# Fitting a minibinder to an ArsR-type helix-turn-helix protein

The surface this binder covers is mostly helical, with small and greasy side chains bordered by polar and charged ones. It belongs to the target, an HTH arsR-type domain-containing protein from Actinomycetota, and the 81-residue minibinder lays a four-stranded sheet across it. All structures and binding effects here are computed, not measured, and may be mistaken.

Target sequence: MVKSRRSTSTEVLARCCTPGGDAPLSAHEALAMAGDLKVLADPVRLRLLSLIAASEASEACACDLVPSLGRSQPTVSHHLSVLTAAGFVTREQRGRWAWYRVVPERMAALGHAVAAFSDARG

Starting binder: SEEEKEKKIIKKLAKIGIDYFKKEYGKEVIESVEQYPDNDKILYLTIYLLVKNDDDDEEVVLITVKFDKEKGEVLEIMVIV

Structure prediction before any mutation:
């Protein structure tokens, strides 16, 4: 089971930008959102997310991800660690190989929060 | 109790990561946000820092602390600017 971040950017972002309950972001909320966006602001990490999400059952083995990117194993491992630590993917060791899966709820919450800046009509 | 023990570990790891950043980069830390997934044997802690550099610019920095739960050891601290 993947445990997402507590009192966290996901919960805060949803509250900030919903109609009828909107308040401007606090400094803490802005830092949380900026951190999440900075995790995603990297071409290798975006390609990893895309590859994992497009894979069968929305999960992929580290053994397949490295050759797909044409980057070194340490580079791919580094980026996967960043995504894992931020909660955008889960990691499960299956024998000799780690498997990664996208966390759709985490991504969706961030996407909704960003979109709300353009759609906040309340 | 398990949740409270985990909070204490997270608090200590956050301090370790922030202290490492201060020592290596010498920048003032204004605020931090901690984030972590629950993993099997390895705990990953992500810290989003708001820091002030010498020119009064503010920037966001990511720190990741990788911790071995069984050995009780920090395996790696990564800073992403």
């Amino acid at each position: 089971m993947v445990k997402s971040r507590r009192s966290t950017s996901t919960e805060v972002l949803a509250r900030c930008c919903t109609p009828g309950g909107d308040a401007p972001l606090s400094a803490h909320e802005a830092l949380a959102m900026a951190g999440d966006l900075k995790v995603l602001a990297d071409p290798v990490r975006l390609r990893l997310l895309s590859l994992i999400a497009a894979s069968e059952a929305s999960e992929a083995c580290a053994c397949d991800l490295v050759p797909s990117l044409g980057r070194s194993q340490p580079t791919v491992s580094h980026h996967l660690s960043v995504l894992t630590a931020a909660g955008f993917v889960t990691r499960e060791q299956r024998g000799r190989w780690a498997w990664y899966r996208v966390v759709p709820e985490r991504m969706a919450a961030l996407g909704h929060a960003v979109a709300a800046f353009s759609d906040a009509r309340g | 109790s398990e949740e409270e023990k985990e909070k204490k570990i997270i608090k200590k790891l956050a301090k370790i990561g922030i202290d490492y950043f201060k020592k290596e980069y010498g920048k003032e830390v204004i605020e931090s946000v901690e984030q972590y997934p629950d993993n099997d044997k390895i705990l990953y802690l992500t810290i989003y820092l708001l820091v002030k550099n010498d020119d009064d610019d503010e920037e966001v920095v990511l720190i990741t602390v990788k911790f071995d739960k069984e050995k009780g050891e920090v395996l790696e601290i990564m800073v992403i600017v």

The sheet initially meets two stretches of the target, H28 to V39 and S81 to G87. Mutations are always in the binder, and each mutant is compared with the working design, the best one so far.

## 1. E31K, V33K, Y44L, L62V

Q: Binder E31 hydrogen-bonds to target H28, V33 rests on target H28, L31 and A32, Y44 on target T84 and A85, and L62 on target K38 and V39. True or false: E31K, V33K, Y44L and L62V together leave binding about equal?

A: False; predicted binding is far worse. The mutant cannot be placed reliably on the target. Adding charges while shrinking nonpolar contacts may be responsible, but no single mutation can be blamed.

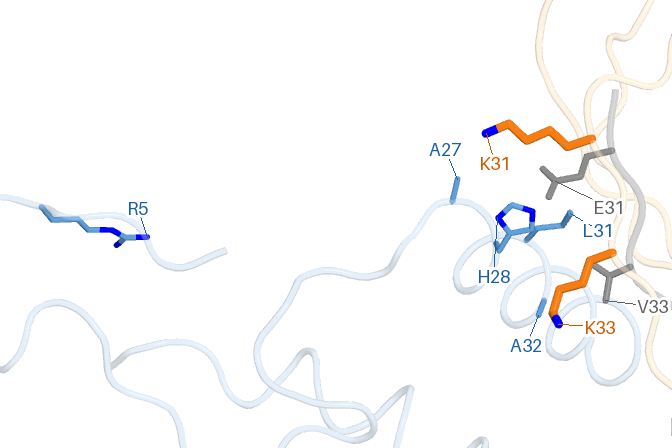
V33K and E31K near target H28, L31 and A32, with old side chains gray, new ones orange and target residues blue. Here and below, any dashes link polar atoms that lie close in one sampled model; the text counts only contacts that most of the models share.

## 2. E6Y, K7E, Q35W, Y44W

Q: Binder E6 and K7, in the helix, make no lasting contact. Q35 grazes target D36, A85, A86 and R106, and Y44 covers target T84 and A85. Would E6Y, K7E, Q35W and Y44W hurt binding?

A: Yes, they are predicted to hurt. No dependable binding position emerges. The tryptophans may be too bulky, though their effects are not isolated.

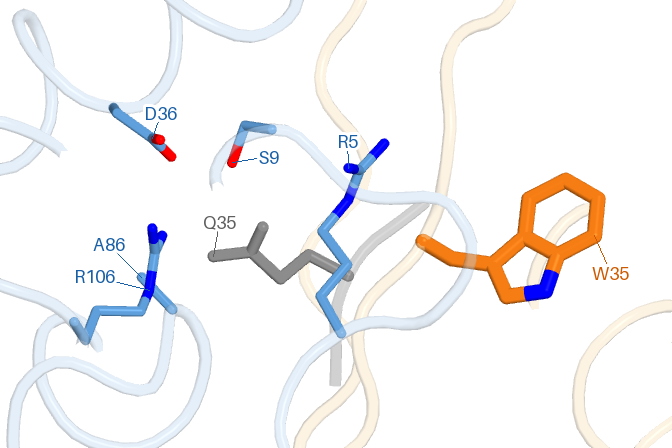
Q35W, overlaid on the working design's pose, near target D36, A86 and R106.

## 3. L62Y

Q: Binder L62, on the third strand, sits against target K38 and V39. Evaluate L62Y: better binder, worse binder, or equivalent?

A: A worse binder, by prediction, with an uncertain pose. Leucine suits a valine and the hydrocarbon stem of a lysine, whereas a larger, rigid ring probably fits less easily.

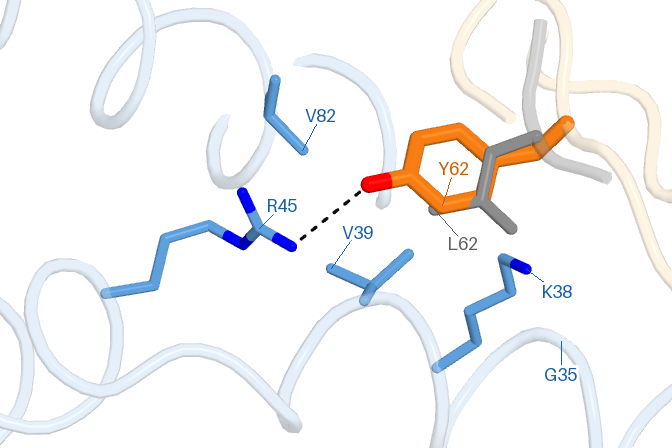
L62Y among target G35, K38, V39, R45 and V82.

## 4. L62D

Q: L62D puts an acid in place of that same leucine beside target K38 and V39. Is it harmful or helpful to the complex?

A: It is predicted to be very harmful, and no convincing complex forms. The nearby lysine might seem to invite an acid, but aspartate probably sacrifices nonpolar packing and is costly to shield from water.

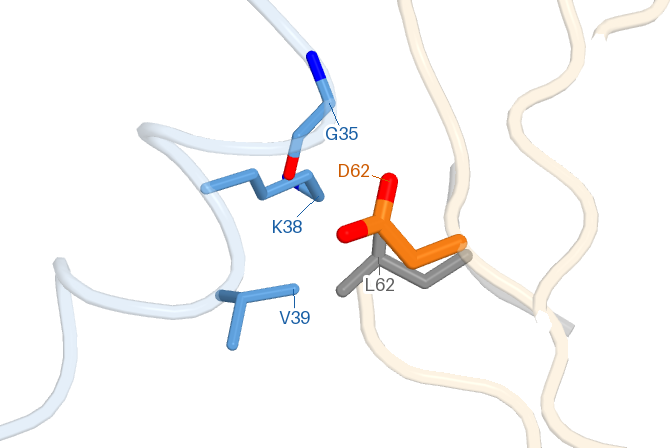
L62D beside target G35, K38 and V39.

## 5. E31D, D38Q, T46Y, M78T

Q: Binder E31 hydrogen-bonds to target H28, and T46 to the backbone of target A85 and A86. Binder M78 touches target S81, while D38 has no regular partner. After E31D, D38Q, T46Y and M78T, does the binder attach better?

A: No, it is expected to attach less well, and its placement is unclear. Replacing a small backbone-binding threonine with tyrosine is one plausible cause among several.

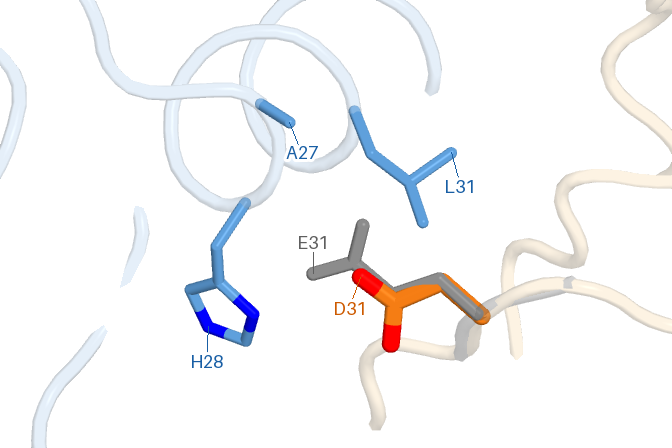
E31D, overlaid on the working design's pose, near target A27, H28 and L31.

## 6. E6S

Q: Binder E6 lies in the helix and has no stable contact with the target. What is the impact of E6S on binding strength?

A: Predicted strength is essentially unaffected. Serine finds no partner either, which likely explains the indifference. The mutation is not kept.

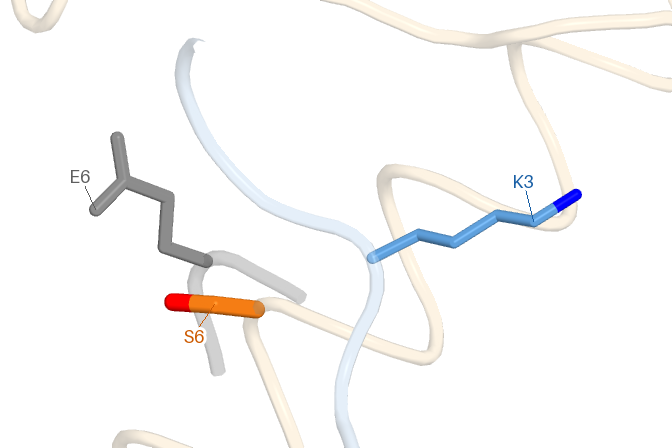
E6S with target K3.

## 7. E3Q, E6Q, Q35T, L49M

Q: Binder E3 brushes target R6, Q35 brushes target D36, A85, A86 and R106, and L49 brushes target L31; binder E6 is unengaged. True or false: E3Q, E6Q, Q35T and L49M leave binding about equal?

A: True, about equal in the prediction. The binder shifts, bringing its T35 against target S9 and its Y36 against target T8. Hydrogen bonds from E31 to target H28 and from T46 to target A86 disappear. Gains and losses may cancel, and the starting design stays.

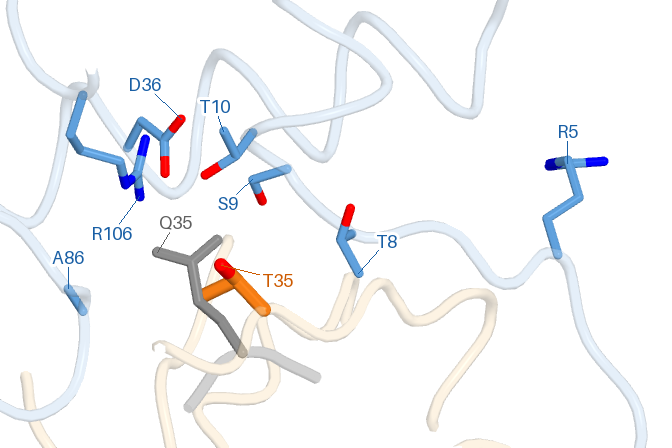
Q35T near target T8, S9, D36, A86 and R106.

## 8. E31V

Q: Binder E31, on the first strand, hydrogen-bonds to target H28 and leans on both it and target L31. Would E31V hurt how the binder sticks?

A: Yes, it is predicted to hurt, leaving no trustworthy pose. A long polar side chain may suit this spot better than a short, branched, nonpolar one. The hydrogen bond may not be the whole reason, since mutant 7 loses it without a net penalty.

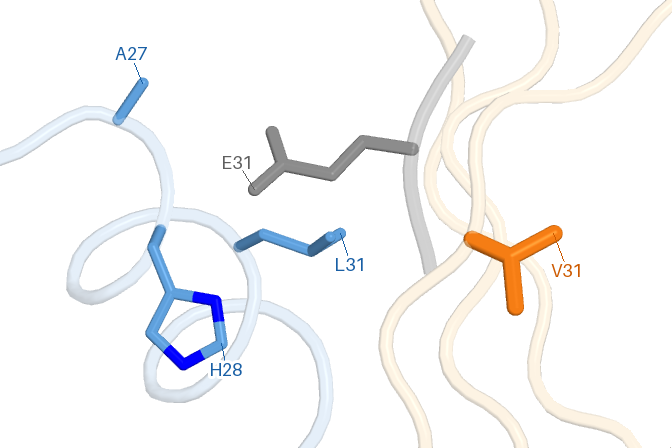
E31V beside target A27, H28 and L31.

## 9. V33W, D38T, Y44D, V81E

Q: Binder V33 meets target H28, L31 and A32, Y44 meets target T84 and A85, and V81 skims target K38; binder D38 has no steady contact. Evaluate V33W, D38T, Y44D and V81E: better, worse, or equivalent?

A: Worse, as modelled, with no settled arrangement. Crowding at binder position 33 or losing the ring at 44 could each contribute.

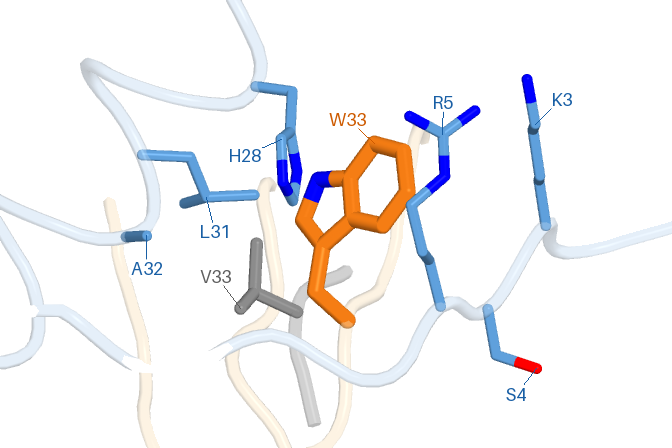
V33W near target H28, L31 and A32.

## 10. K7R, E34P, Y36F, L50I

Q: Binder K7 and E34 lack lasting contacts, Y36 lightly touches target K3 to R5 and A85, and L50 presses on target L31. Are K7R, E34P, Y36F and L50I harmful or helpful together?

A: Harmful, according to the prediction. There is no reliable pose to inspect, but proline lacks a backbone NH and could disturb the binder's first strand. The conservative swaps may also matter.

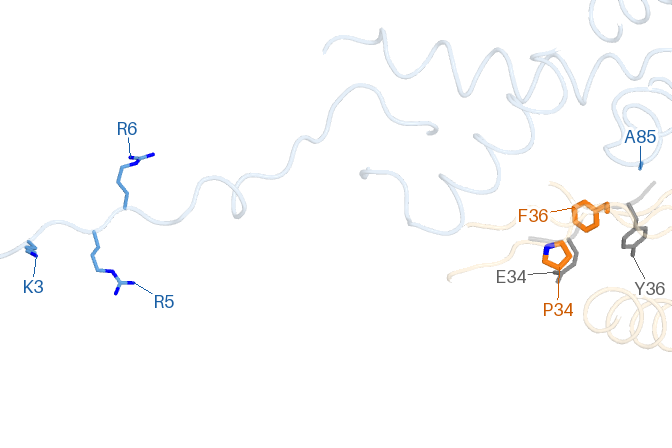
Y36F and E34P with target K3, R5, R6 and A85.

## 11. P37V

Q: Binder P37, on the first strand, lies against G87 in a target loop. After P37V, does the binder attach better than before?

A: Yes, it is predicted to attach far better, and this mutant becomes the working design. V37 only grazes target T84, A85 and G87, so its own contacts hardly explain the gain. The binder moves, and its N39 now hydrogen-bonds to the backbone of target R91, while the bonds from E31 to target H28 and T46 to target A86 are lost. Valine favors strands and may free the backbone to sit better.

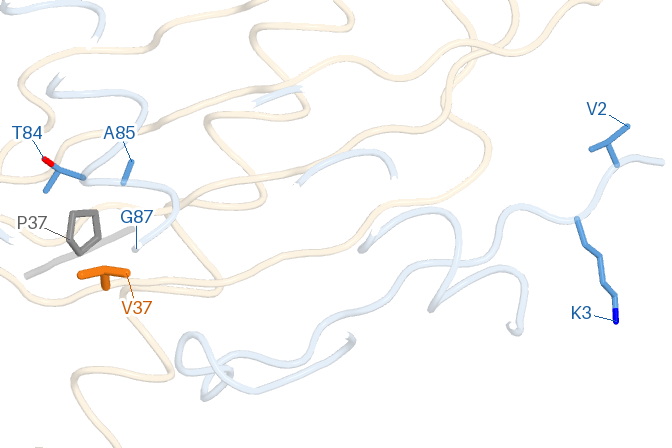
P37V near target T84, A85 and G87.

## 12. Y44L

Q: Binder Y44, on the second strand, lies across target T84 and A85. Identify the impact of Y44L on binding strength.

A: Computed binding strength falls sharply. Leucine still touches both residues, but the pose changes. Binder N39 loses its bond to target R91, while Q35 gains one to the backbone of target A86. Tyrosine's particular size and flat shape may support an orientation that leucine cannot.

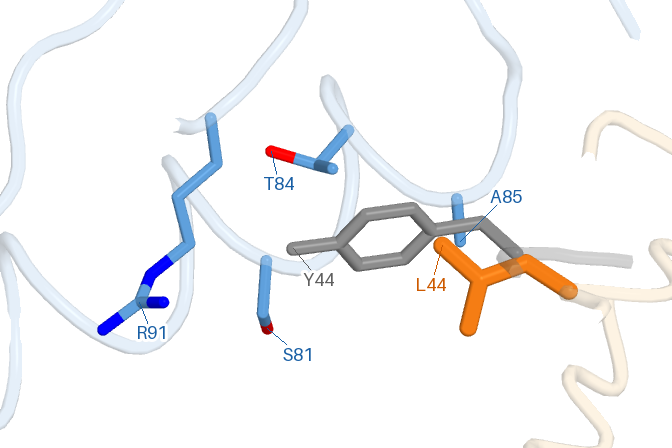
Y44L with target S81, T84, A85 and R91.

## 13. I18T, E34H, Y44W, L62Y

Q: Binder I18 has no steady target partner, E34 skims target R6, Y44 covers target T84 and A85, and L62 fits against target G35, K38 and V39. True or false: I18T, E34H, Y44W and L62Y leave binding about equal?

A: False; the mutant is predicted to bind far worse. Yet in the shifted pose W44 adds target S81, and Y62 reaches target V82 and hydrogen-bonds to target R45. Binder E31 and Q35 also gain hydrogen bonds. These contacts do not explain the loss, although it agrees with the result for L62Y alone.

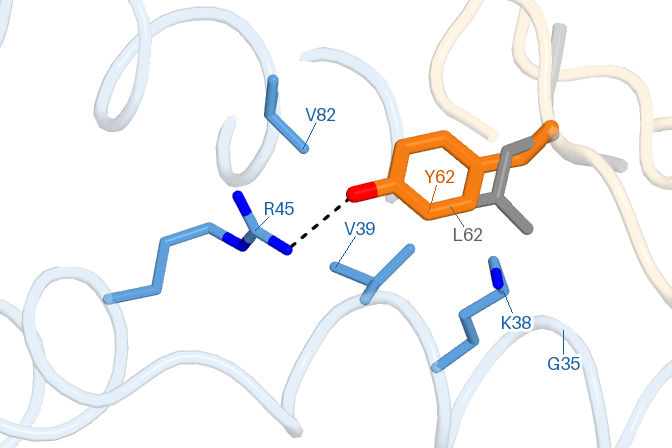
L62Y with target K38, V39, R45 and V82.

## 14. K7S, I18P, I30N, D40I

Q: Binder K7 and I18 in the helix, I30 on the first strand and D40 in a loop all lack consistent target contacts. Would K7S, I18P, I30N and D40I hurt binding?

A: Yes, they are predicted to hurt greatly, and the binder finds no clear placement. The damage may be to its own fold, since proline disrupts helices and asparagine cannot replace isoleucine's nonpolar packing.

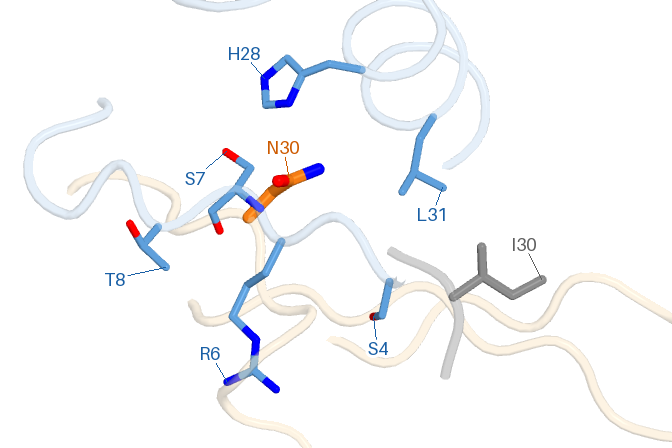
I30N, overlaid on the working design's pose, near target S7, T8, H28 and L31.

## 15. I18S, E28D, Y44L, I80H

Q: Binder I18 and E28 make no persistent contact, Y44 rests on target T84 and A85, and I80 on target V82. Evaluate I18S, E28D, Y44L and I80H: better, worse, or equivalent?

A: Far worse, by prediction. H80 touches target H78 and V82, while L44 keeps only target A85. As in mutant 12, the binder shifts and trades its bond to target R91 for one to target A86. Y44L alone costs heavily, so this says little about I80H.

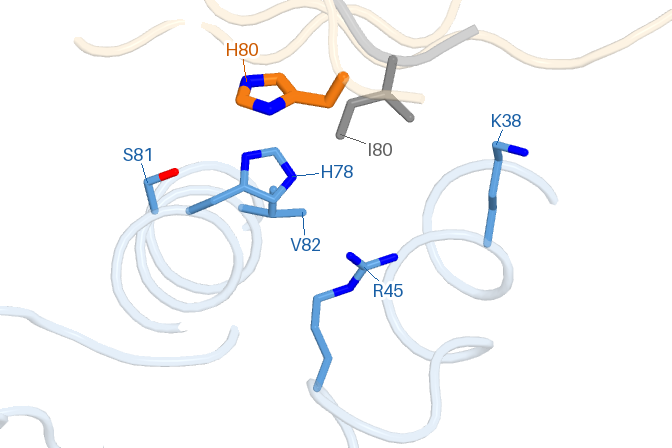
I80H near target H78, S81 and V82.

## 16. I10A, N39D, I42F, M78I

Q: Binder I10 and I42 have no regular target contact, N39 hydrogen-bonds from a loop to the backbone of target R91, and M78 touches target S81. Are I10A, N39D, I42F and M78I harmful or helpful together?

A: Helpful, as predicted, and all four are kept. D39 forms a salt bridge with target R91, F42 lies against that arginine, and I78 meets target H78 and V82; binder A10 remains unengaged. As the pose adjusts, E31 regains its bond to target H28, V37 settles on target A85 and Y44 reaches target S81. An acid and an aromatic ring plausibly suit arginine's flat, charged tip, but the credit belongs to the group.

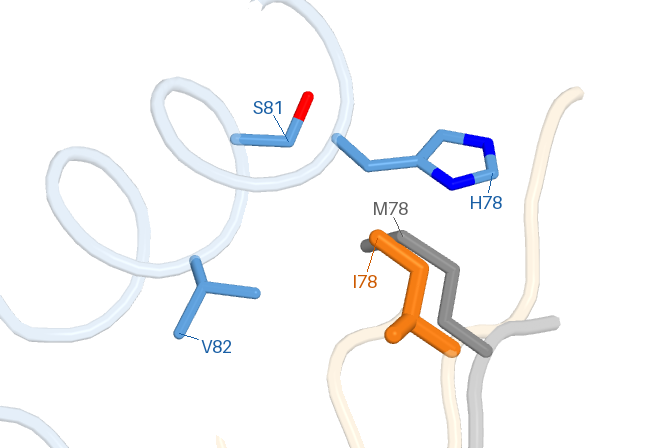
M78I beside target H78, S81 and V82.

## The resulting design

The best design overall is mutant 16, carrying I10A, P37V, N39D, I42F and M78I. It is predicted to bind far better than the starting design, with a confidently modelled interface.

Final binder: SEEEKEKKIAKKLAKIGIDYFKKEYGKEVIESVEQYVDDDKFLYLTIYLLVKNDDDDEEVVLITVKFDKEKGEVLEIIVIV

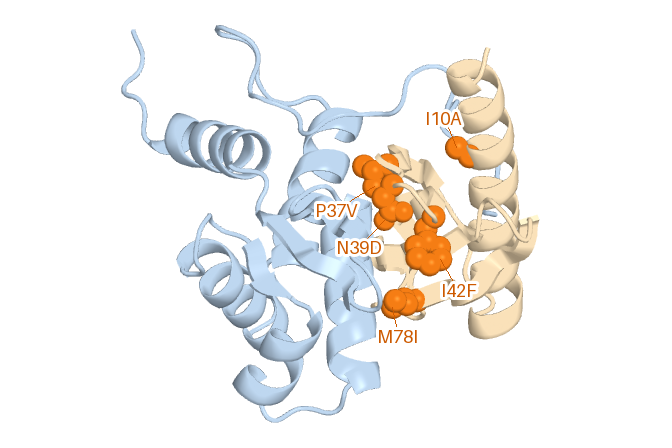
The whole final complex, with the target pale blue, the binder pale orange and side chains that differ from the start as orange spheres.

## What this target wants

The predictions favor a sheet whose nonpolar side chains are closely sized to the target's helices. The clearest preferences are binder tyrosine at 44, over target S81, T84 and A85, and leucine at 62, against target G35, K38 and V39. Valine is strongly favored over proline at binder position 37, and glutamate over valine at 31, beside target H28.

Binder V33, Y48 and L50 cover target L31, with Y48 also hydrogen-bonding to target D36, and T46 bonds to the backbone of target A85 and A86. None of these is tested alone. Also favored, as part of a group, are an acid at binder position 39 and an aromatic ring at 42 around target R91, with isoleucine at 78 against target H78 and V82.

The predictions argue against an acid or a bulky ring at binder position 62 and leucine at 44. More tentatively, they discourage charged or oversized residues at 33 and 44, and new prolines in the helix or strands. They do not reward extra contacts for their own sake.